Client: A lone tryptophan sits among the strands and helices of this site on UDP-2,4-diacetamido-2,4,6-trideoxy-beta-L-altropyranose hydrolase, from Burkholderiaceae.

The target is: MKVAIRADASVQIGSGHAVRCLTLADELRARGAEVLFISRAHQGGARALLEQRGYTCVVLPAPTISDALLGDLAHSAWLGVSMEEDLAQTAAAVQGWAADWLVVDHYAIDWRWERAMRSYVPRIMAIDDLADRRHDCDLLLDQNFYCDMETRYEGLVPAHCRCLLGPSYALLRAEFAAVSRPHREQGAVKRILLFMGGVDRDNATATALRGLNEAASAGIAIDVVLGAAAPHLEQVRALCDVTPNVHLHVQIDNMAELMASADLAIGACGSATWERCFLGLPTITIVLADNQRKSAHDLAQAGYIVNLGDVETVTPHAVARAVHAMIEDPAGRAAMSHRVEALASRRGPIAADLICE

The starting 81-residue minibinder is: SELEEIAEELLEEAEEFVEENFPDEDVEVEVEVEEKDGKKSIVATFTLGDIEYVFYMRTREQVEDFIRILEGMYDFELRRR

Predicted complex (target, then binder):
């Protein structure tokens, strides 16, 4: 089985699309598939990350600087070239390699590109979470939770397309399947995990940590996680050094162990959301980006998280009140843990199973 | 090294492919071994006109896949003309 994956990273796009595609690639390779990545040489591109993980990639040429919009999609600019140019370049790689499947995770790509690509590859999978455009694909994955998730793609995919909708299909790193699932009974909160993403551009970590210092009693351990390249790492380190029972972790590879050992988390609404849900970890959230807001709202409405809203408006005192409320409500924490575990539990074949059939 | 030997073989195959299939075009192939963060890779650059394609490979199997990719790209360019 040969699977080609078309995904980009850049300073504008971020790395999230490439990272989730790497998780899929790992699942495919574990099932005996060969994987080829196809990625454009954007500034801040995915090349180094893909190579470090041991994947062959075709690096498409750097974007042409154009003063015109290259298409009519909300994110057309993310492609860096015209849709026709990207199609031609990708088709050459896909056909030359004789891919059995093409996976596309790109907000600038829709049914027009995918339909043309069917001349070069037998099957297409789309990874999406916007539900804002049509896809001509055989398999669609949207791992996010929305109250209307079951209907979001009505009229957007072919009738034969199989849709994998919701957190029960989430792409989860292998370490999460391997960790022992904690028994989260109605006990005291003894460990809190604070992880606002590896970069945390807005320094929400510092805001949350100040709130934790206000709310958390002696005897509660706090694990703070940041990436090595986080712009506010030294500011956070300084704050951790003067805060009792706080442990700073920089650029770790054991997140599943930290989540499994935690009783409560403060986090963002990115891909780590489904990781926390899978491990039944009750979470207070802060919205860090516009694309997180709808899912965070719907998760909170359904009782899966306590959402504090946008990082621009969240105060340490608001964090402190939410943390205190969660500490004082063991029955509520246990109920939330059960709900998120049920939300994220596997209910059938995942994308890698269906591709490798 | 074995990787450098594979890189030399790749360059020879790619130059032959270019000569046979693009005889009247300004086409360039470069192949080198690059080391980054303690890891070695074969880096092949294929230039066709003003388009540059860069490939990263670490095994002979990946090099064989690259040759098939070049053949597919040649077929595709012929159909575009």
């Amino acid at each position: 089985m040969k699977v080609a994956i078309r995904a980009d990273a850049s300073v504008q796009i971020g790395s999230g699309h490439a990272v989730r595609c790497l998780t899929l690639a790992d699942e495919l390779r574990a099932r005996g598939a060969e994987v080829l990545f196809i990625s454009r040489a954007h500034q801040g591109g995915a090349r180094a990350l893909l190579e470090q993980r041991g994947y062959t990639c075709v690096v498409l040429p750097a974007p042409t600087i154009s003063d015109a919009l290259l298409g009519d999609l909300a994110h057309s600019a993310w492609l860096g070239v015209s849709m026709e140019e990207d199609l031609a370049q990708t088709a050459a790689a896909v056909q030359g390699w004789a891919a059995d499947w093409l996976v596309v995770d790109h907000y600038a790509i829709d049914w027009r590109w995918e339909r043309a690509m069917r001349s070069y590859v037998p099957r297409i999978m789309a990874i999406d979470d916007l539900a804002d455009r049509r896809h001509d694909c055989d398999l669609l994955l949207d791992q996010n939770f929305y109250c209307d998730m079951e209907t979001r793609y009505e009229g957007l995919v072919p009738a034969h397309c199989r849709c994998l909708l919701g957190p029960s299909y989430a792409l989860l790193r292998a370490e999460f399947a391997a960790v022992s699932r904690p028994h989260r009974e109605q006990g005291a909160v003894k460990r809190i995990l604070l992880f606002m993403g590896g970069v945390d551009r807005d320094n929400a970590t510092a805001t949350a940590l100040r709130g934790l210092n206000e709310a958390a009693s002696a005897g509660i351990a706090i694990d703070v996680v940041l990436g090595a390249a986080a712009p506010h790492l030294e500011q956070v380190r300084a704050l951790c050094d003067v805060t009792p029972n706080v442990h700073l972790h920089v650029q770790i590879d054991n997140m599943a162990e930290l989540m499994a050992s935690a009783d409560l988390a403060i986090g963002a609404c990115g891909s780590a959301t489904w990781e926390r849900c899978f491990l039944g970890l009750p979470t207070i959230t802060i919205v860090l980006a516009d694309n997180q807001r709808k899912s965070a709202h719907d998760l909170a409405q359904a009782g899966y998280i306590v959402n504090l809203g946008d990082v621009e408006t969240v105060t340490p005192h608001a964090v402190a009140r939410a943390v205190h409320a969660m500490i004082e409500d063991p029955a509520g924490r246990a109920a939330m843990s059960h709900r998120v575990e049920a939300l994220a539990s596997r209910r059938g074949p995942i994308a890698a199973d269906l591709i490798c059939e | 090294s074995e990787l450098e030997e594979i890189a030399e073989e790749l360059l020879e195959e790619a130059e032959e492919f270019v000569e046979e299939n693009f005889p009247d075009e300004d086409v360039e192939v470069e192949v080198e071994v690059e080391e980054k963060d303690g890891k070695k890779s074969i880096v092949a650059t294929f230039t066709l006109g003003d388009i540059e394609y860069v490939f990263y490979m670490r095994t002979r199997e990946q090099v064989e896949d690259f040759i098939r990719i070049l053949e597919g790209m040649y077929d595709f360019e012929l159909r575009r003309r």

Consultant: Every complex we discuss is a computed model, so the binding outcomes are predictions too, not measurements.

Client: Would E52I+Y56K+R68S hurt the binder's grip on the target?

Consultant: Yes, it is predicted to weaken binding. Two mutations lie in the binder's third strand and one in its second helix. Neither design docks convincingly, so contacts cannot explain the loss.

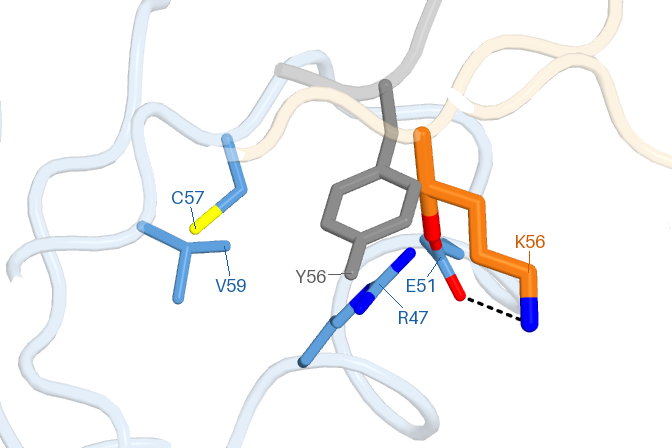
Y56K near target R47, E51, C57 and V59, with the old side chain gray, the new one orange and target residues blue. These views use one predicted model apiece and draw its polar contacts as dashes; the text follows the consensus of the predictions, so the two can differ.

Client: Is S41N harmful or helpful?

Consultant: Neither, by the predictions. The asparagine, on the binder's second strand, finds no lasting partner. The starting design stays.

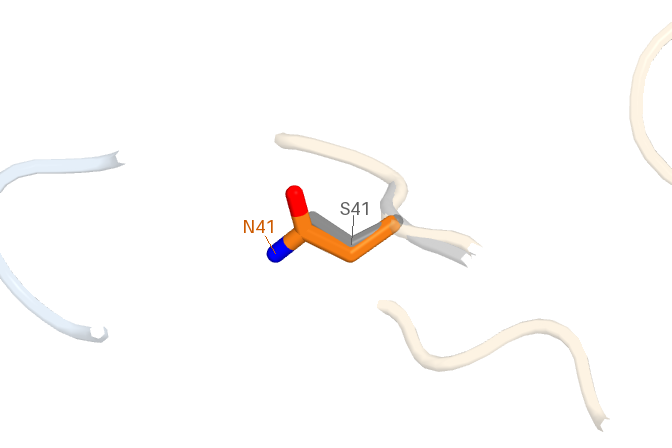
S41N, with the old binder overlaid on the new pose and no target residue close enough to draw.

Client: Does V54T strengthen or weaken the complex?

Consultant: It greatly strengthens the modelled complex, making this the best design so far. The previously unsettled binder now docks, with T54 on its third strand forming a backbone-to-backbone hydrogen bond to target V59. Valine has the same backbone, so threonine presumably helps indirectly, perhaps favoring this strand pairing with a similarly branched but more polar side chain.

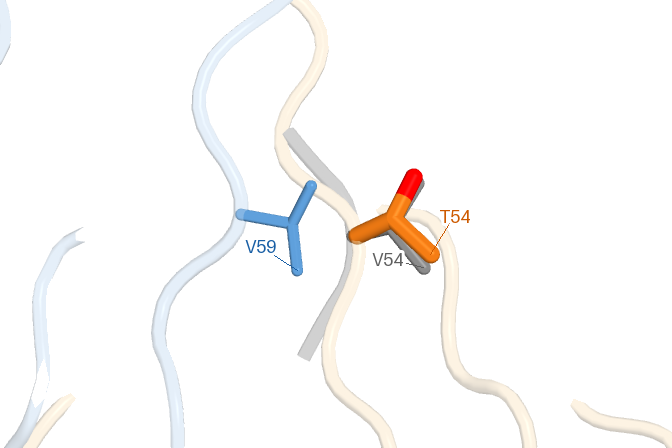
V54T beside target V59.

Client: Is Q62F likely to strengthen binding?

Consultant: No, predicted binding is far weaker. Q62, on the binder's second helix, hydrogen-bonds to the backbone of target loop residues G54 and Y55. Phenylalanine is bulkier and cannot make those bonds, which may be why the mutant has no reliable placement.

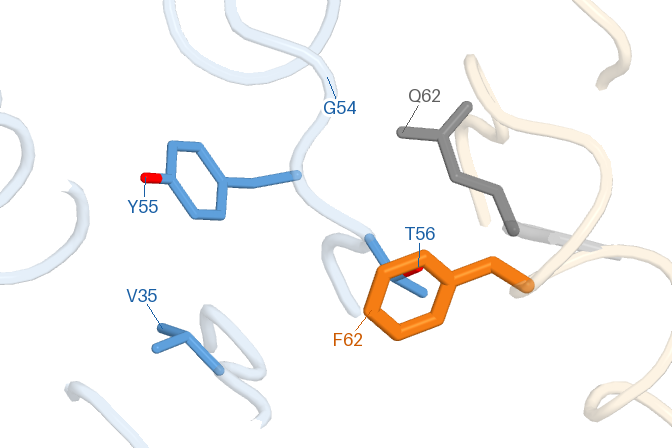
Q62F overlaid on the earlier pose, with target V35, G54, Y55 and T56.

Client: Would E52F+Y56E+R58Y hurt the grip?

Consultant: Yes, severely, the predictions say. Beforehand, binder E52 grazes target P61, Y56 rests against target R47 and V59, and loop residue R58 forms a salt bridge with target E51. Afterwards there is no clear docking. Losing both ring packing and a charge pair could explain that, though no single mutation can be blamed.

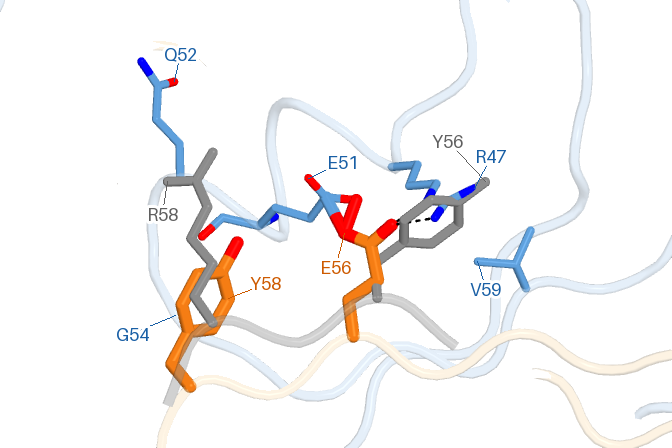
Y56E and R58Y with target R47, E51, Q52, G54 and V59.

Client: Is K36Q+I51E harmful or helpful?

Consultant: Harmful, in the models. On the binder's first strand, K36Q removes a positive charge near target R47 but gains no steady contact. On its third, I51 lies against target P61 and Q89. Glutamate keeps the former contact and hydrogen-bonds to the latter, but brings negative charge near target E85. That repulsion may contribute, as may binder E34 losing its salt bridge to target R47.

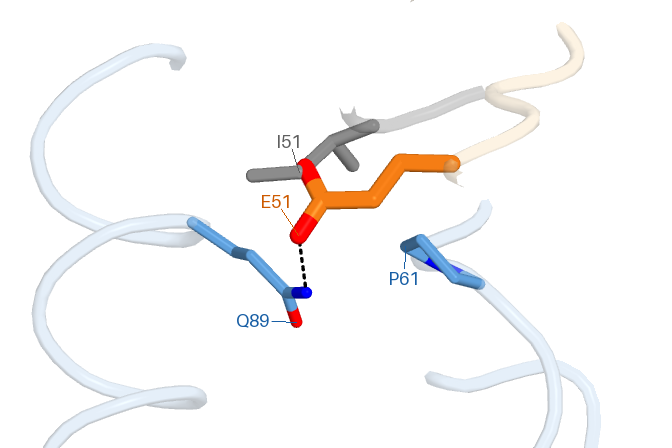
I51E with target P61 and Q89.

Client: Does Y56F strengthen or weaken the complex?

Consultant: It strengthens the predicted complex and is carried forward. The third-strand ring keeps target R47 and V59 and adds L50, E51 and C57, suggesting a snugger fit without the hydroxyl. Nearby, binder F55 replaces D65 against target T56.

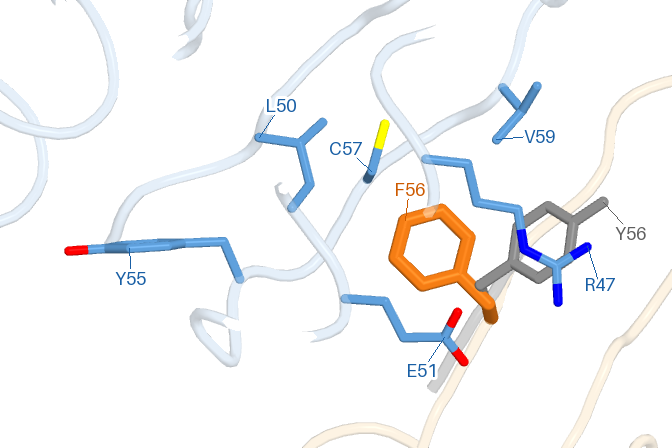
Y56F among target R47, L50, E51, Y55, C57 and V59.

Client: Is V27A+S41N likely to strengthen binding?

Consultant: No, it is expected to weaken it sharply. Binder position 27, on the first strand, has no steady target contact either way. Binder N41 keeps serine's hydrogen bond to target E51 and also presses against it, while binder R58 and F55 lose packing on target E51 and T56, respectively. These shifts hardly explain so large a drop.

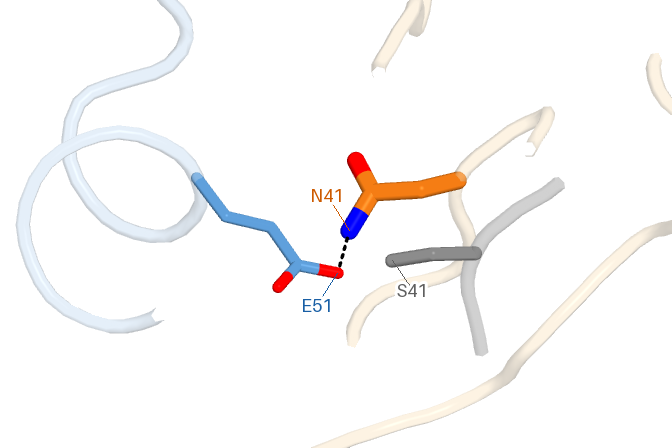
S41N in the double mutant, beside target E51.

Client: Would S41N alone hurt the grip now?

Consultant: Yes, computed binding falls steeply, even without V27A. Here binder N41 touches target E51 without serine's hydrogen bond, and binder F55 and R58 lose the same packing. Since the double mutant keeps that bond and also suffers, its loss cannot be the whole explanation.

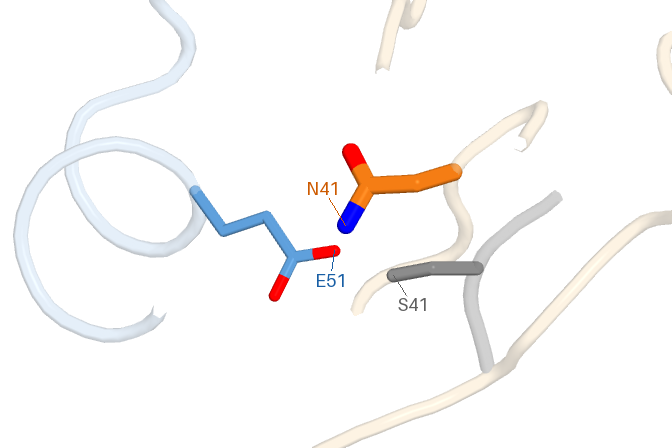
S41N beside target E51.

Client: Is Y74R harmful or helpful?

Consultant: Very harmful, by the predictions. Neither side chain, on the binder's second helix, consistently meets the target. Binder F55 and F76 lose their respective contacts with target T56 and Q95, so the effect may be indirect, but its cause is unclear.

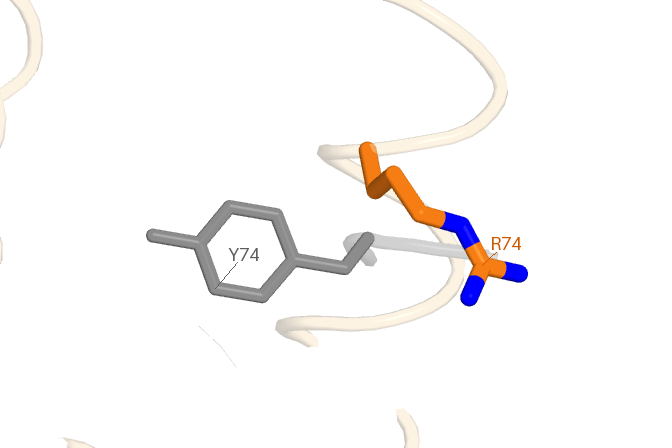
Y74R, with no target residue close enough to draw.

Client: Does I51K+M73F strengthen or weaken the complex?

Consultant: It strengthens the modelled complex, and both mutations join the best design so far. Binder K51 still lies against target P61 and adds a salt bridge to E85, while binder Y53 takes over the contact with target Q89. On the binder's second helix, F73 touches target A92, where methionine reaches A93 too. The charge pairing is a plausible reason, given the earlier glutamate mutant, but neither mutation is tested alone.

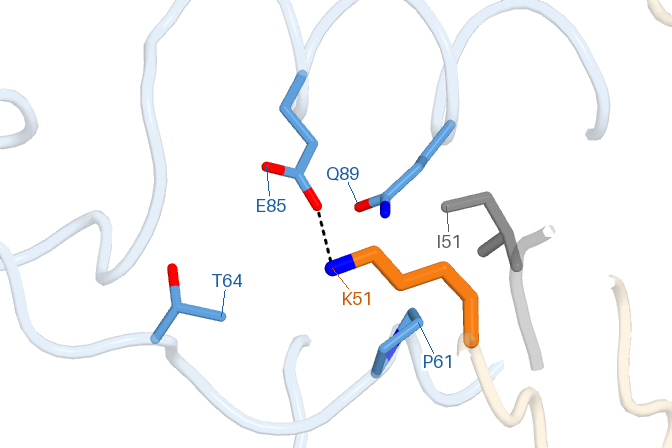
I51K with target P61, T64, E85 and Q89.

Client: Is S41N likely to strengthen binding in this design?

Consultant: No, the prediction is about neutral. Serine's hydrogen bond to target E51 gives way to a glancing contact, and binder R58 settles against target G54. The serine stays.

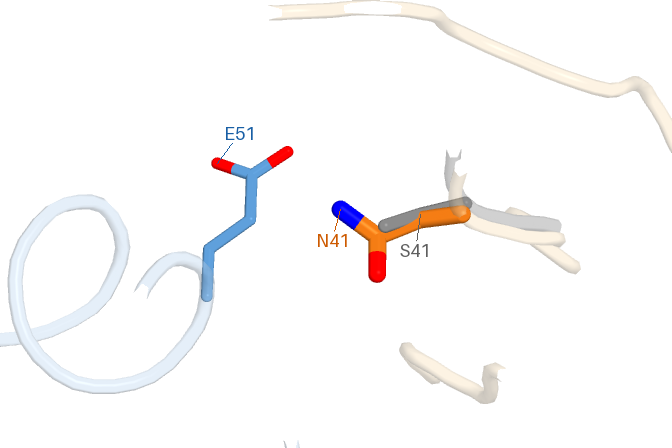
S41N near target E51.

Client: Would E34M+Y53R+G72N hurt the grip?

Consultant: Yes, predicted binding is much weaker, with no dependable pose. Binder E34, although near the negative target E51, forms a salt bridge with target R47 that methionine cannot. Binder Y53 covers target L60, P61 and Q89, a patch that probably suits a ring better than arginine. Binder G72 just brushes target A92 and G96, where asparagine might crowd. Any of these could contribute.

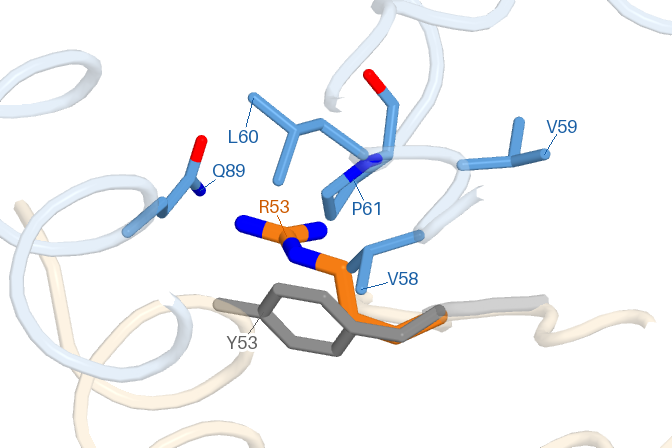
Y53R overlaid on the earlier pose, with target V58, V59, L60, P61 and Q89.

Client: Is G72Y harmful or helpful?

Consultant: Harmful, according to the models. Tyrosine lies against target helix residues A92, Q95 and G96, where glycine makes little contact, yet binder I69 shifts from target L36 to G96. The added bulk may displace the binder's helix, so more contact need not mean a better fit.

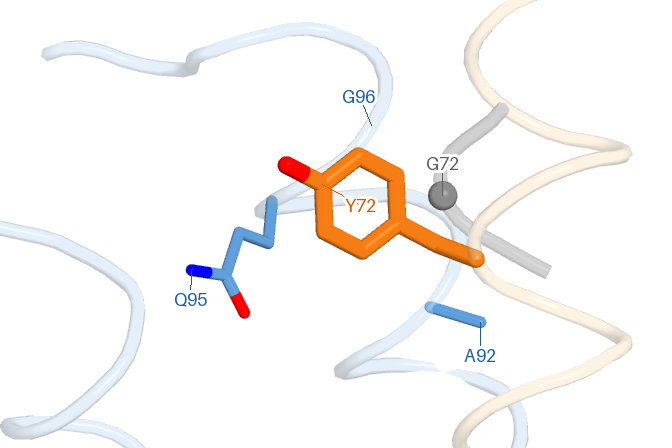
G72Y against target A92, Q95 and G96.

Client: Does K36Y strengthen or weaken the complex?

Consultant: It is predicted to do neither, and is not kept. Binder K36 pairs with target E51 but sits near the positive R47. Tyrosine gives up both the attraction and the repulsion and leans on target Q52, perhaps an even trade.

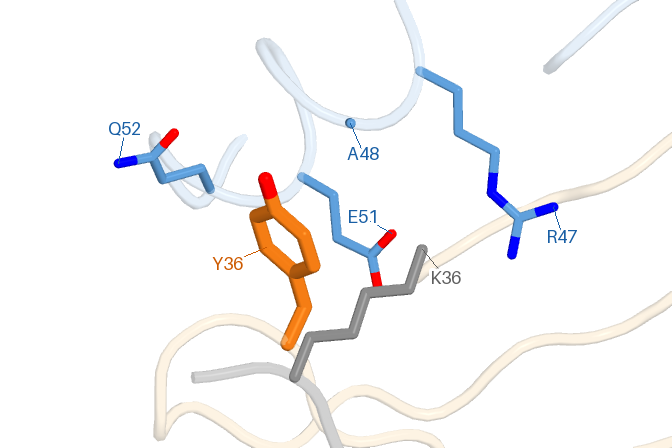
K36Y with target R47, A48, E51 and Q52.

Client: Is V27A+S41N+Y74R likely to strengthen binding?

Consultant: Yes, predicted binding improves, and all three are kept. Binder positions 27 and 74 still lack steady target contacts, and N41 only skims target E51, losing serine's hydrogen bond. Binder D65 gains a salt bridge with target K2, but so does the weaker G72Y mutant, so contacts leave the gain unexplained. These same mutations appear in much weaker mutants before I51K+M73F, suggesting that their effect depends on the surrounding sequence.

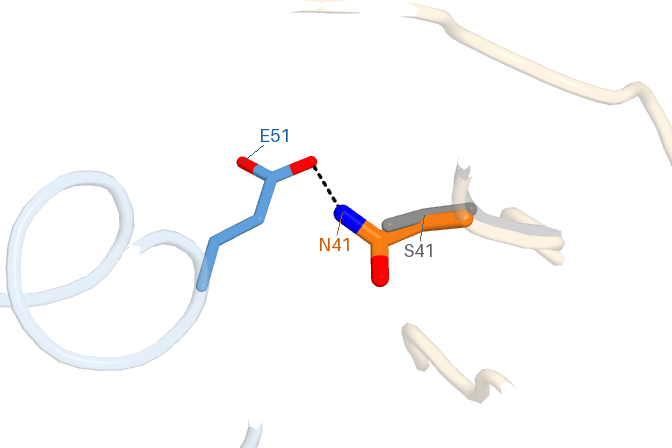
S41N in the triple mutant, beside target E51.

Client: Would Y53L+F56Q hurt the grip?

Consultant: Yes, modelled binding weakens drastically, and the docking becomes uncertain. The binder's third strand loses two rings: Y53 against target L60, P61 and Q89, and F56 against target R47, E51, C57 and V59. Smaller leucine and polar glutamine probably cannot replace that broad packing, though their effects cannot be separated.

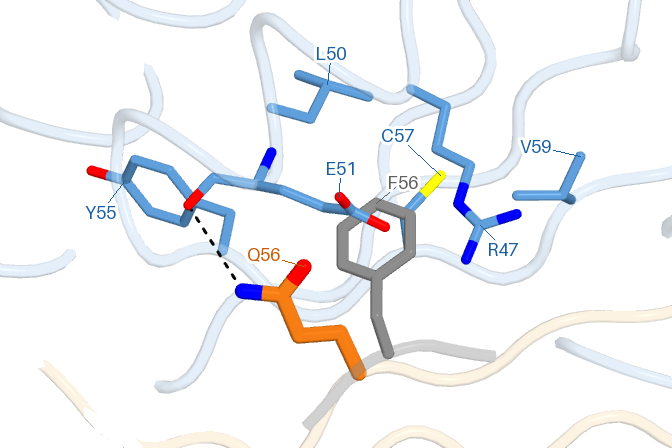
F56Q among target R47, L50, E51, Y55, C57 and V59.

Client: Which design is best overall?

Consultant: The one carrying V27A+S41N+I51K+V54T+Y56F+M73F+Y74R. It is predicted to bind far better than the start, with a confidently modelled interface.

Its sequence is: SELEEIAEELLEEAEEFVEENFPDEDAEVEVEVEEKDGKKNIVATFTLGDKEYTFFMRTREQVEDFIRILEGFRDFELRRR

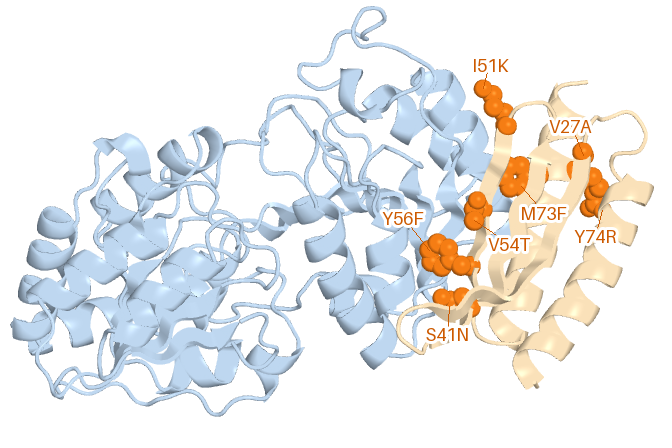
The final complex, with the target pale blue, the binder pale orange and side chains that differ from the start as orange spheres.

Client: What does this target want from a binder?

Consultant: The predictions favor a binder strand that pairs with the backbone of target V59, with threonine at position 54 and phenylalanine at 56, each supported by a single mutation. Combined mutants suggest an aromatic ring at binder 53, over target L60 and P61, and a positive side chain at binder 51, facing target E85.

Alongside, the binder's helix supplies hydrophobic packing: I69 against target L36, A93 and the tryptophan, W97, with binder F73 and F76 around target A92. Polar contacts complete the modelled interface, pairing binder Q62, D65 and E34 with target T56, K2 and R47, respectively.

The predictions argue against bulky rings at binder 62 or 72 and, less directly, against negative charge facing target E85 or stripping the strand's aromatics. Changes at binder 27, 41 and 74 are favored only in combination, so judge them afresh in each design.